Nanobody variants against a helix-turn-helix regulator from Desulfovibrionaceae

A proline, the second of a consecutive pair, presented its rigid, nonpolar ring from a loop near the C-terminus of the target, a helix-turn-helix transcriptional regulator from Desulfovibrionaceae. The site extended from this loop to a largely helical surface that mixed hydrophobic and acidic side chains. None of the nanobodies described here was made or assayed, and their structures and binding effects are all predictions.

Target sequence: MARNKEGKQPLCPLEYGLDIFNGKWKTRIICLLGASGTLRYKEIRDNLDGLTDAVLAATLRDMVNDRIVDRRQYNEIPPRVEYSLSEKGASAHKILRSICCWAVRYCPLPEESLPPCKKVGGCPL

Starting nanobody: QLQLVESGGGLVQAGGSMRLSCAASGNVKLLLMGWHRQAPGKQRELVAKIFGGRTAYADSVKGRFTISRDNTKNTVYLQMNSLKVEDTAVYYCAARRFFSPKTYWGQGTQVTVSS

Computed backbone of the complex, before any changes:
Amino acid sequence: MARNKEGKQPLCPLEYGLDIFNGKWKTRIICLLGASGTLRYKEIRDNLDGLTDAVLAATLRDMVNDRIVDRRQYNEIPPRVEYSLSEKGASAHKILRSICCWAVRYCPLPEESLPPCKKVGGCPL
Amino acid sequence: QLQLVESGGGLVQAGGSMRLSCAASGNVKLLLMGWHRQAPGKQRELVAKIFGGRTAYADSVKGRFTISRDNTKNTVYLQMNSLKVEDTAVYYCAARRFFSPKTYWGQGTQVTVSS
């Protein structure tokens, strides 16, 4: 199985950083958690159309292993499990916000189709 | 499946204030929500939007309108102050799940500002 860049040692810090954002779902999860704070599994699931439970569970496991996402289980019946960005994940979110703010000037989509991101208000992602 | 119900519109004198509400059937914390308006004979335009504690406004309403949300009531508000006749329009609540192309619209509520 080709674990694409995650299973390989990066050649340089840039490649390491890009691997953190690799894949369709990691950047979306970082943005959801960064904008919304702590979320439960179902809250993440419900906001990512086309994402299967198998892929979400594996993606969250990878992100926890990479220390981008913190997983916390509380002593309740039934147990409550929550996900949030770690300090490392929050710093990665700032980079994604910068990419979004840069990209908004060049995005070919109509403004009303874009996420709520204005130059004055900054990128909401 | 997501439902939006607007309220709070009506008639108000220029210089007055009005508050619109939009109750959502989903968790507003996780929605890209906003207000749009459409005056007669004109295209619908964005007024304000909110996501993740961040807001953005059309230039024509900055400083006069404030969008906010109440996560416990799943409701988004538009506080409109210093209203002008040109603010007269049907106001629509809009919502979208992040990273989803589908926008859900409310039925609209009429705001009429008289001079």

Residues were numbered sequentially along each chain, with no antibody numbering scheme. In the starting model, CDR1 lay against target S36, T38, L39 and E43. CDR2 reached target A35 and the proline itself, P116, while CDR3 spanned the site from target R28 and D49 to P115 and L125. Each mutant was compared with the parent, meaning the best design up to that point.

1. K49I and R96N were made together, replacing a CDR2 lysine that rested on target P116 and a CDR3 arginine that hydrogen-bonded to the backbone of target S113. Predicted binding was about the same, and the parent was retained. The nanobody shifted, bringing I49 against target V120 and N96 against P116, while binder F98 left P115 for target C31 and A35. The new contacts may have offset those lost.

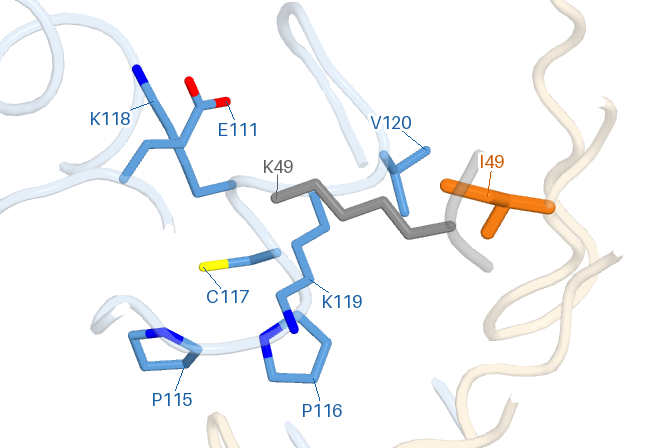
K49I is shown near target P115, P116 and V120, with the old side chain in gray, the new one in orange and target residues in blue. Throughout, dashed lines are the polar contacts of just the one model drawn; only those that persist from model to model count as bonds in the text.

2. K49G and R96T shortened the same two side chains, which had met target P116 and S113. The pair made no clear difference to predicted affinity and was not carried forward. In the altered pose neither new residue held a consistent contact, but binder F51 reached target L125 and binder F98 reached target C31. The two long side chains thus seemed dispensable in this parent, perhaps because the interface could resettle.

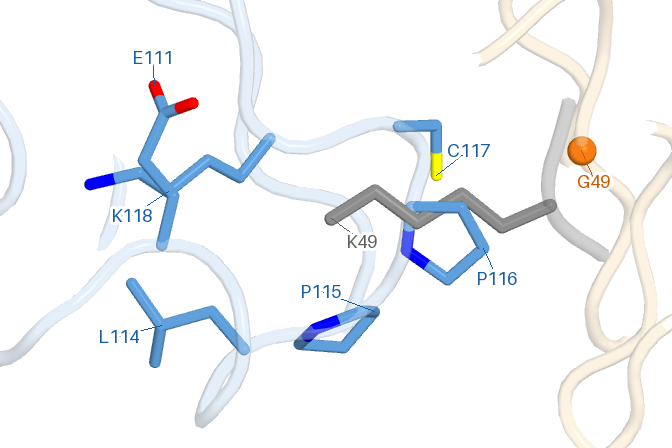
K49G is shown beside target E111 and the stretch from L114 to K118.

3. R96E alone reversed the charge of the residue bonded to the target S113 backbone. The edit was expected neither to help nor to hurt, so arginine stayed. E96 formed a salt bridge with target K119 as the nanobody moved, and binder K49 exchanged target P116 for K119 and V120. One set of interactions had apparently replaced another of similar worth.

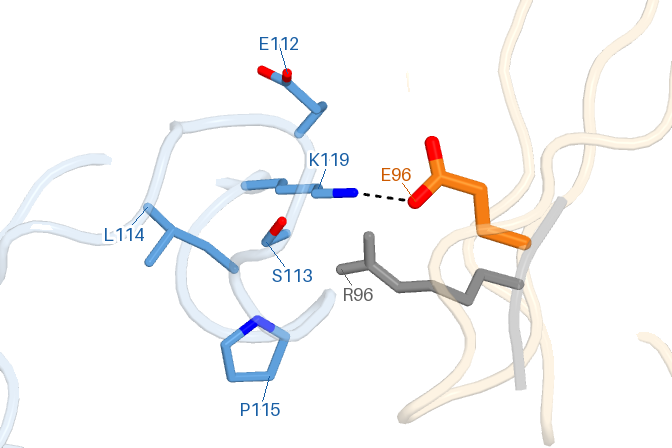
R96E is shown with target E112, S113, P115 and K119.

4. L30K and R97S replaced a CDR1 leucine lying against target L39 and E43 and a CDR3 arginine that grazed target D46 and N47. The mutant was predicted to bind worse and was set aside. It could not be placed reliably on the target, so its contacts were unknown. A charge beside target L39 or the loss of a basic group near the acidic surface could each have been responsible.

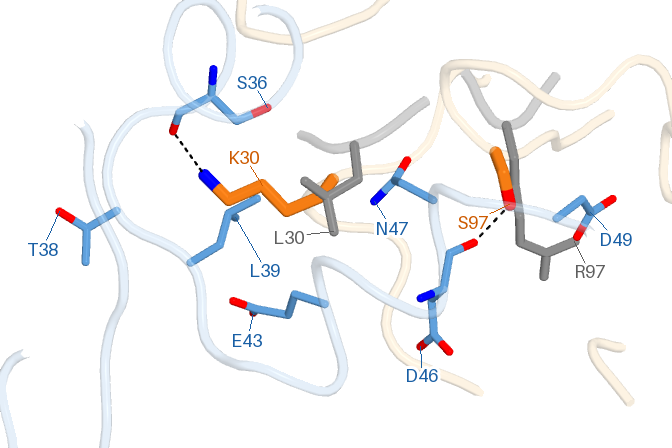
Binder edits L30K and R97S are shown with target L39, E43, D46, N47 and D49.

5. L31F enlarged a CDR1 residue that had no persistent contact with the target. Predicted affinity rose, and this mutant became the parent. F31 itself only brushed target N47, but salt bridges appeared between binder K29 and target E43 and between binder R97 and target D49. Binder L30 moved from target E43 to target L32, while binder N27 lost its hydrogen bond to E43. The ring probably acted indirectly, by changing how the neighbouring loops sat.

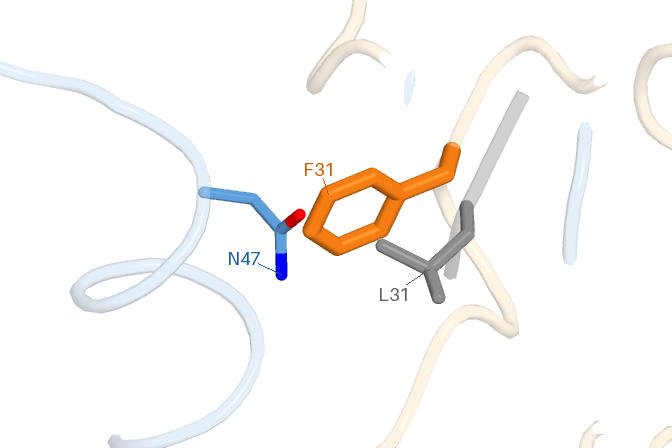
L31F is shown next to target N47.

6. L32R put arginine in place of the binder's CDR1 leucine that now lay on target P116. The result was a predicted loss, and leucine was kept. No dependable bound arrangement emerged. A proline ring offers no charge partner, so it may have been a poor neighbour for a guanidinium group.

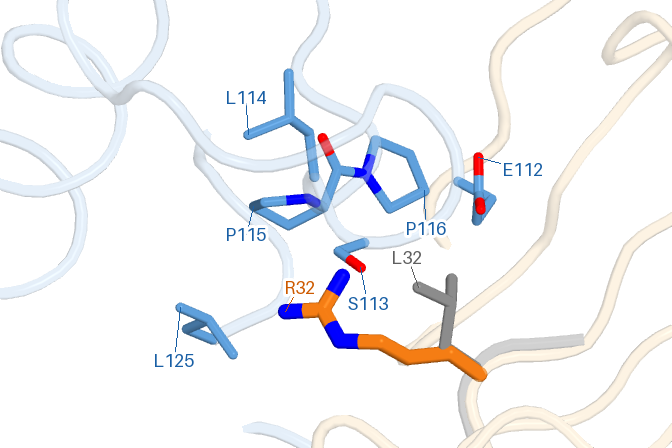
Binder L32R, overlaid on the parent's pose, is shown with target E112 to P116 and L125.

7. L32K exchanged the same binder leucine, with its contact to target P116, for lysine. This mutant was a far poorer predicted binder and was dropped. Its position on the target was also uncertain. The cost of stripping water from a charged group could account for both results, although no contacts were available to explain the larger penalty for lysine.

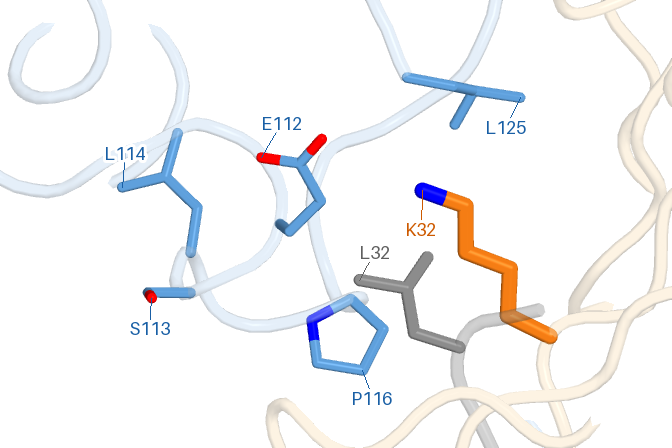
Binder L32K is shown with target E112, S113, L114, P116 and L125.

8. R97K altered the binder arginine that hydrogen-bonded to the target D46 backbone, leaned on N47 and formed a salt bridge with D49. The edit was expected to help and was carried forward. Lysine preserved all of these interactions, so the contacts did not explain the gain. Its smaller charged group may simply have fitted more easily.

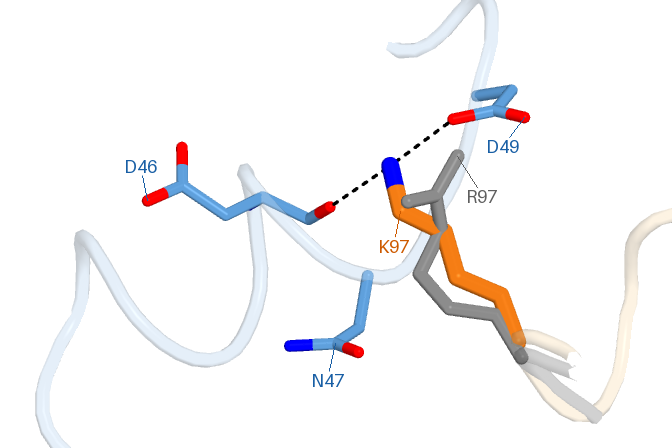
Binder R97K is shown among target D46, N47 and D49.

9. F98M replaced the CDR3 ring that sat against target P115 and L125. The mutant was predicted to bind better and took over as parent. Methionine kept the contact with P115 but not that with L125. Since the contacts had not grown, a slimmer, more flexible hydrophobic side chain presumably suited the space better.

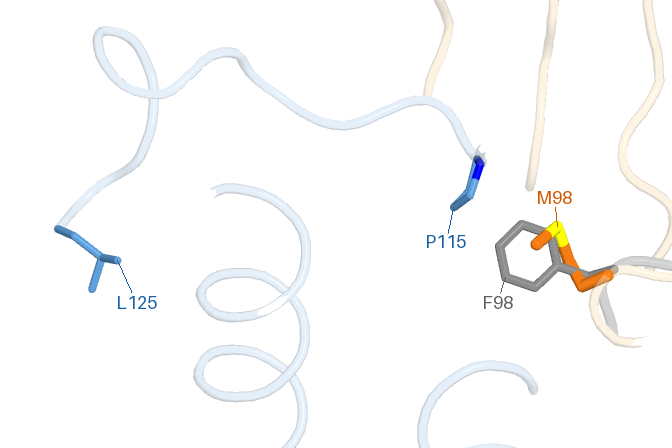
F98M is shown with target P115 and L125.

10. F99D substituted aspartate for the adjacent CDR3 phenylalanine, which contacted target R28, L32 and L48. Predicted affinity fell sharply, and the parent stood. The modelling gave no trustworthy placement for this mutant. The likely cause was the exchange of a broad nonpolar ring for a short, charged group beside two target leucines, a cost that the nearby R28 apparently could not repay.

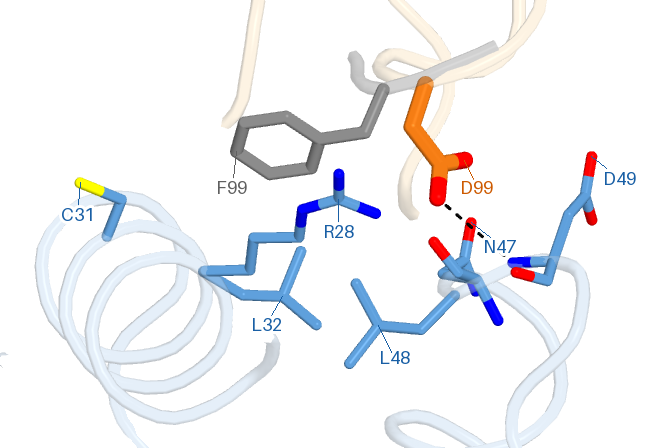
F99D is shown with target R28, C31, L32 and L48.

11. K29Y changed the CDR1 lysine that formed a salt bridge with target E43. This edit was expected to hurt and was not retained. Tyrosine lay against target S36 and L39 instead, and binder L30 lost contact with target L32. The new packing seemed insufficient to make up for the charge pair.

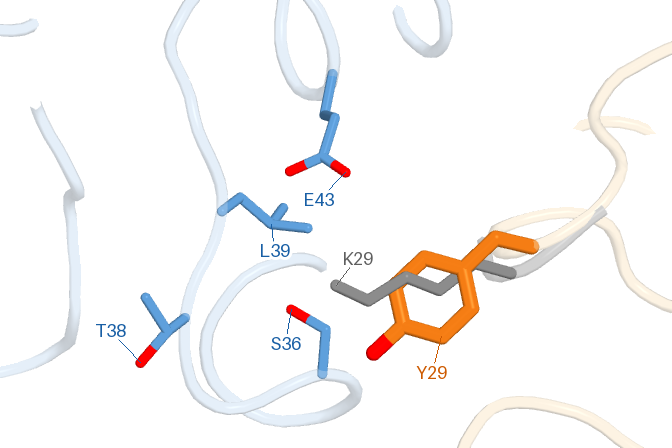
K29Y is shown with target S36, T38, L39 and E43.

12. L32D placed an acid at the binder leucine that, in this parent, only skimmed the target loop from E112 to P116. The mutant was a poorer predicted binder, so leucine remained. D32 touched target P116 in a shifted pose. Binder K29 traded its salt bridge for hydrogen bonds to target S36 and T38, and binder K49 lost a bond to the target E111 backbone. Together with mutants 6 and 7, this suggested that charge of either sign was unwelcome here.

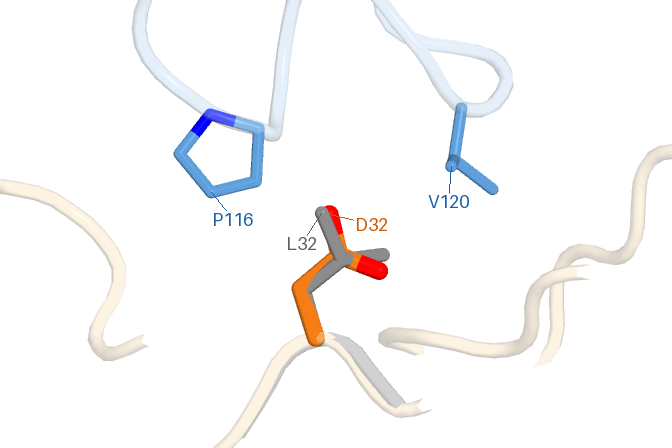
Binder L32D is shown with target P116 and V120, with the parent overlaid on the mutant's pose.

13. R54G removed a CDR2 side chain that contacted target P116 and target R97, despite sharing the latter's positive charge. Predicted affinity fell, and arginine was kept. Glycine made only a glancing contact with target K119, and CDR1 rearranged, losing the salt bridge to target E43. Any relief of repulsion was probably outweighed by lost packing or a more flexible loop.

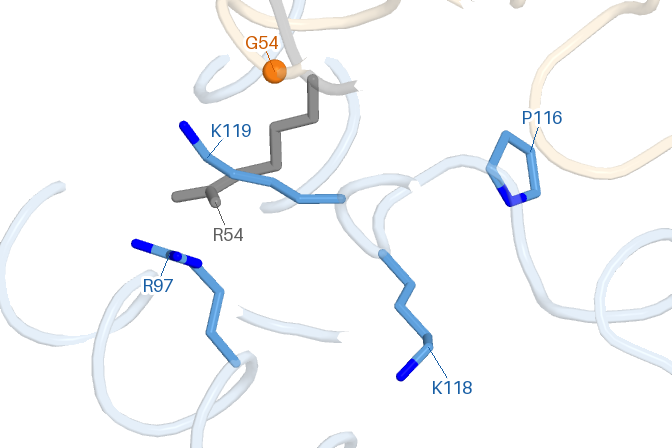
R54G is shown with target R97, P116, K118 and K119.

14. F51T replaced the CDR2 ring that spanned target A35 and P116. A predicted loss followed, leaving the parent unchanged. Threonine reached only P116, while binder M98 moved from target P115 to target L32 and binder S100 lost its hydrogen bond to target D49. A large side chain appeared necessary to touch the helix and the proline loop at once.

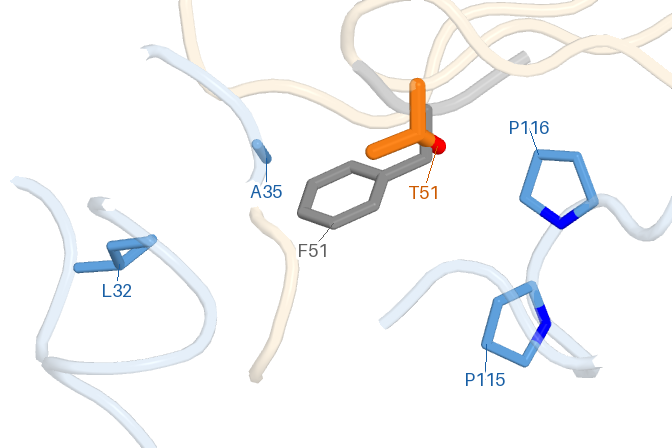
F51T is shown with target L32, A35, P115 and P116.

15. A56L lengthened a CDR2 residue resting on target P116. Predicted affinity stayed roughly level, and alanine was retained. Leucine met the same proline, but binder R54 no longer did, so the added bulk may merely have displaced a neighbour's contact.

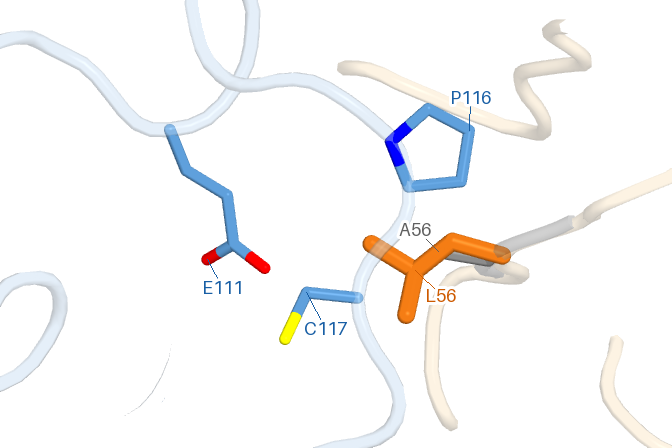
A56L is shown with target E111, P116 and C117.

16. K29R and F31D together replaced the lysine paired with target E43 and the phenylalanine at the edge of target N47. The mutant was predicted to bind far worse and was discarded. R29 kept the salt bridge and added a hydrogen bond to the target T38 backbone, while D31 remained marginal to N47. Binder K97 gained a hydrogen bond to N47 but lost its bonds to target D46 and D49, and binder L30 left target L32. Aspartate near an acidic surface was the more plausible cause, although neither edit was examined alone.

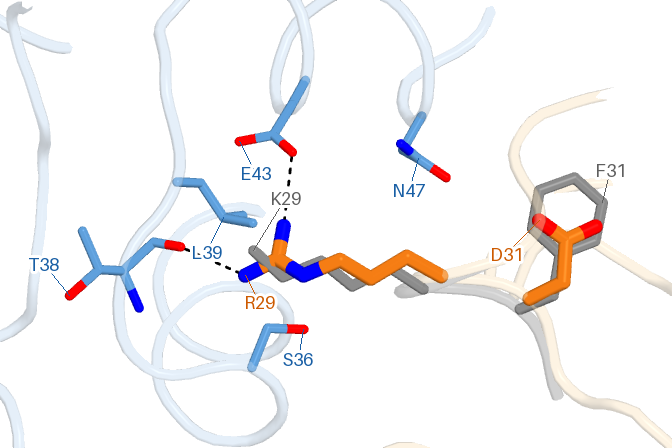
K29R and F31D are shown with target T38, L39, E43 and N47.

17. G52V and M98L replaced a CDR2 glycine that scarcely reached target A35 and the methionine lying on target P115. The pair gave a predicted gain, and both edits were kept. V52 settled against A35, and L98 touched both P115 and L125. Binder R54 gained a hydrogen bond to the target P124 backbone, although binder L30 and F99 lost contact with target L32 and L48, respectively. Better hydrophobic fit was a reasonable explanation, but the contributions of the two edits could not be separated.

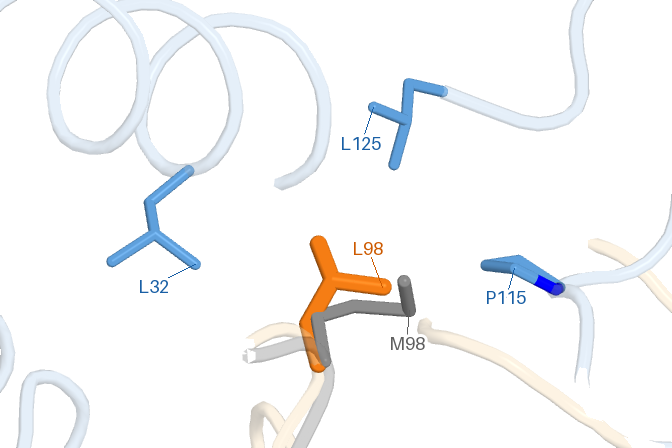
M98L is shown with target L32, P115 and L125.

Mutant 17 was the best design of the series. It differed from the starting nanobody by L31F, G52V, R97K and F98L, was predicted to bind far better, and had a confidently modelled interface.

Final nanobody: QLQLVESGGGLVQAGGSMRLSCAASGNVKLFLMGWHRQAPGKQRELVAKIFVGRTAYADSVKGRFTISRDNTKNTVYLQMNSLKVEDTAVYYCAARKLFSPKTYWGQGTQVTVSS

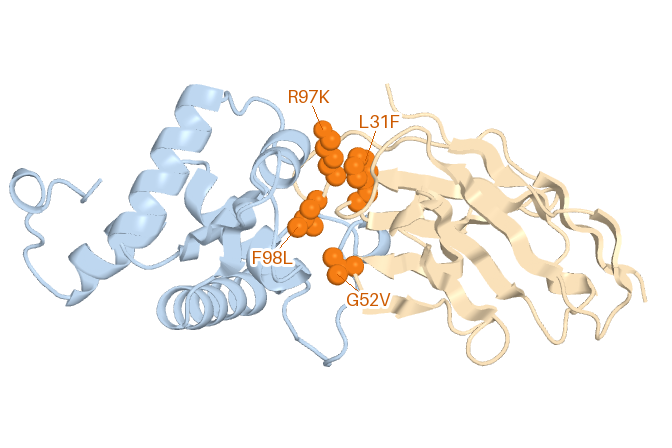
The final complex is shown with the target in pale blue, the binder in pale orange and the side chains that differ from the start as orange spheres.

Overall, the predictions favored a binder that laid hydrophobic side chains across both the helical surface and the proline loop. On the binder, this meant an aromatic F99 against target R28, C31 and L32, and an aromatic F51 linking target A35 to P115 and P116. Position 98 was best served by a nonaromatic hydrophobic residue at target P115, either methionine or, in combination with V52 on target A35, leucine. Binder position 32 favored leucine over every charged residue tried, and position 31 favored phenylalanine despite little direct contact.

The predictions also favored basic partners for the target's acids, with binder K29 at E43 and binder K97 at D49, and they preferred arginine to glycine at position 54 beside target P116. Binder positions 49, 56 and 96 tolerated the replacements examined. The changes to avoid were charge at binder position 32, aspartate at 99, small residues at 51 or 54, and loss of the positive charge at 29. The pairs L30K with R97S and K29R with F31D were also disfavored, though the evidence applied only to each pair as a whole.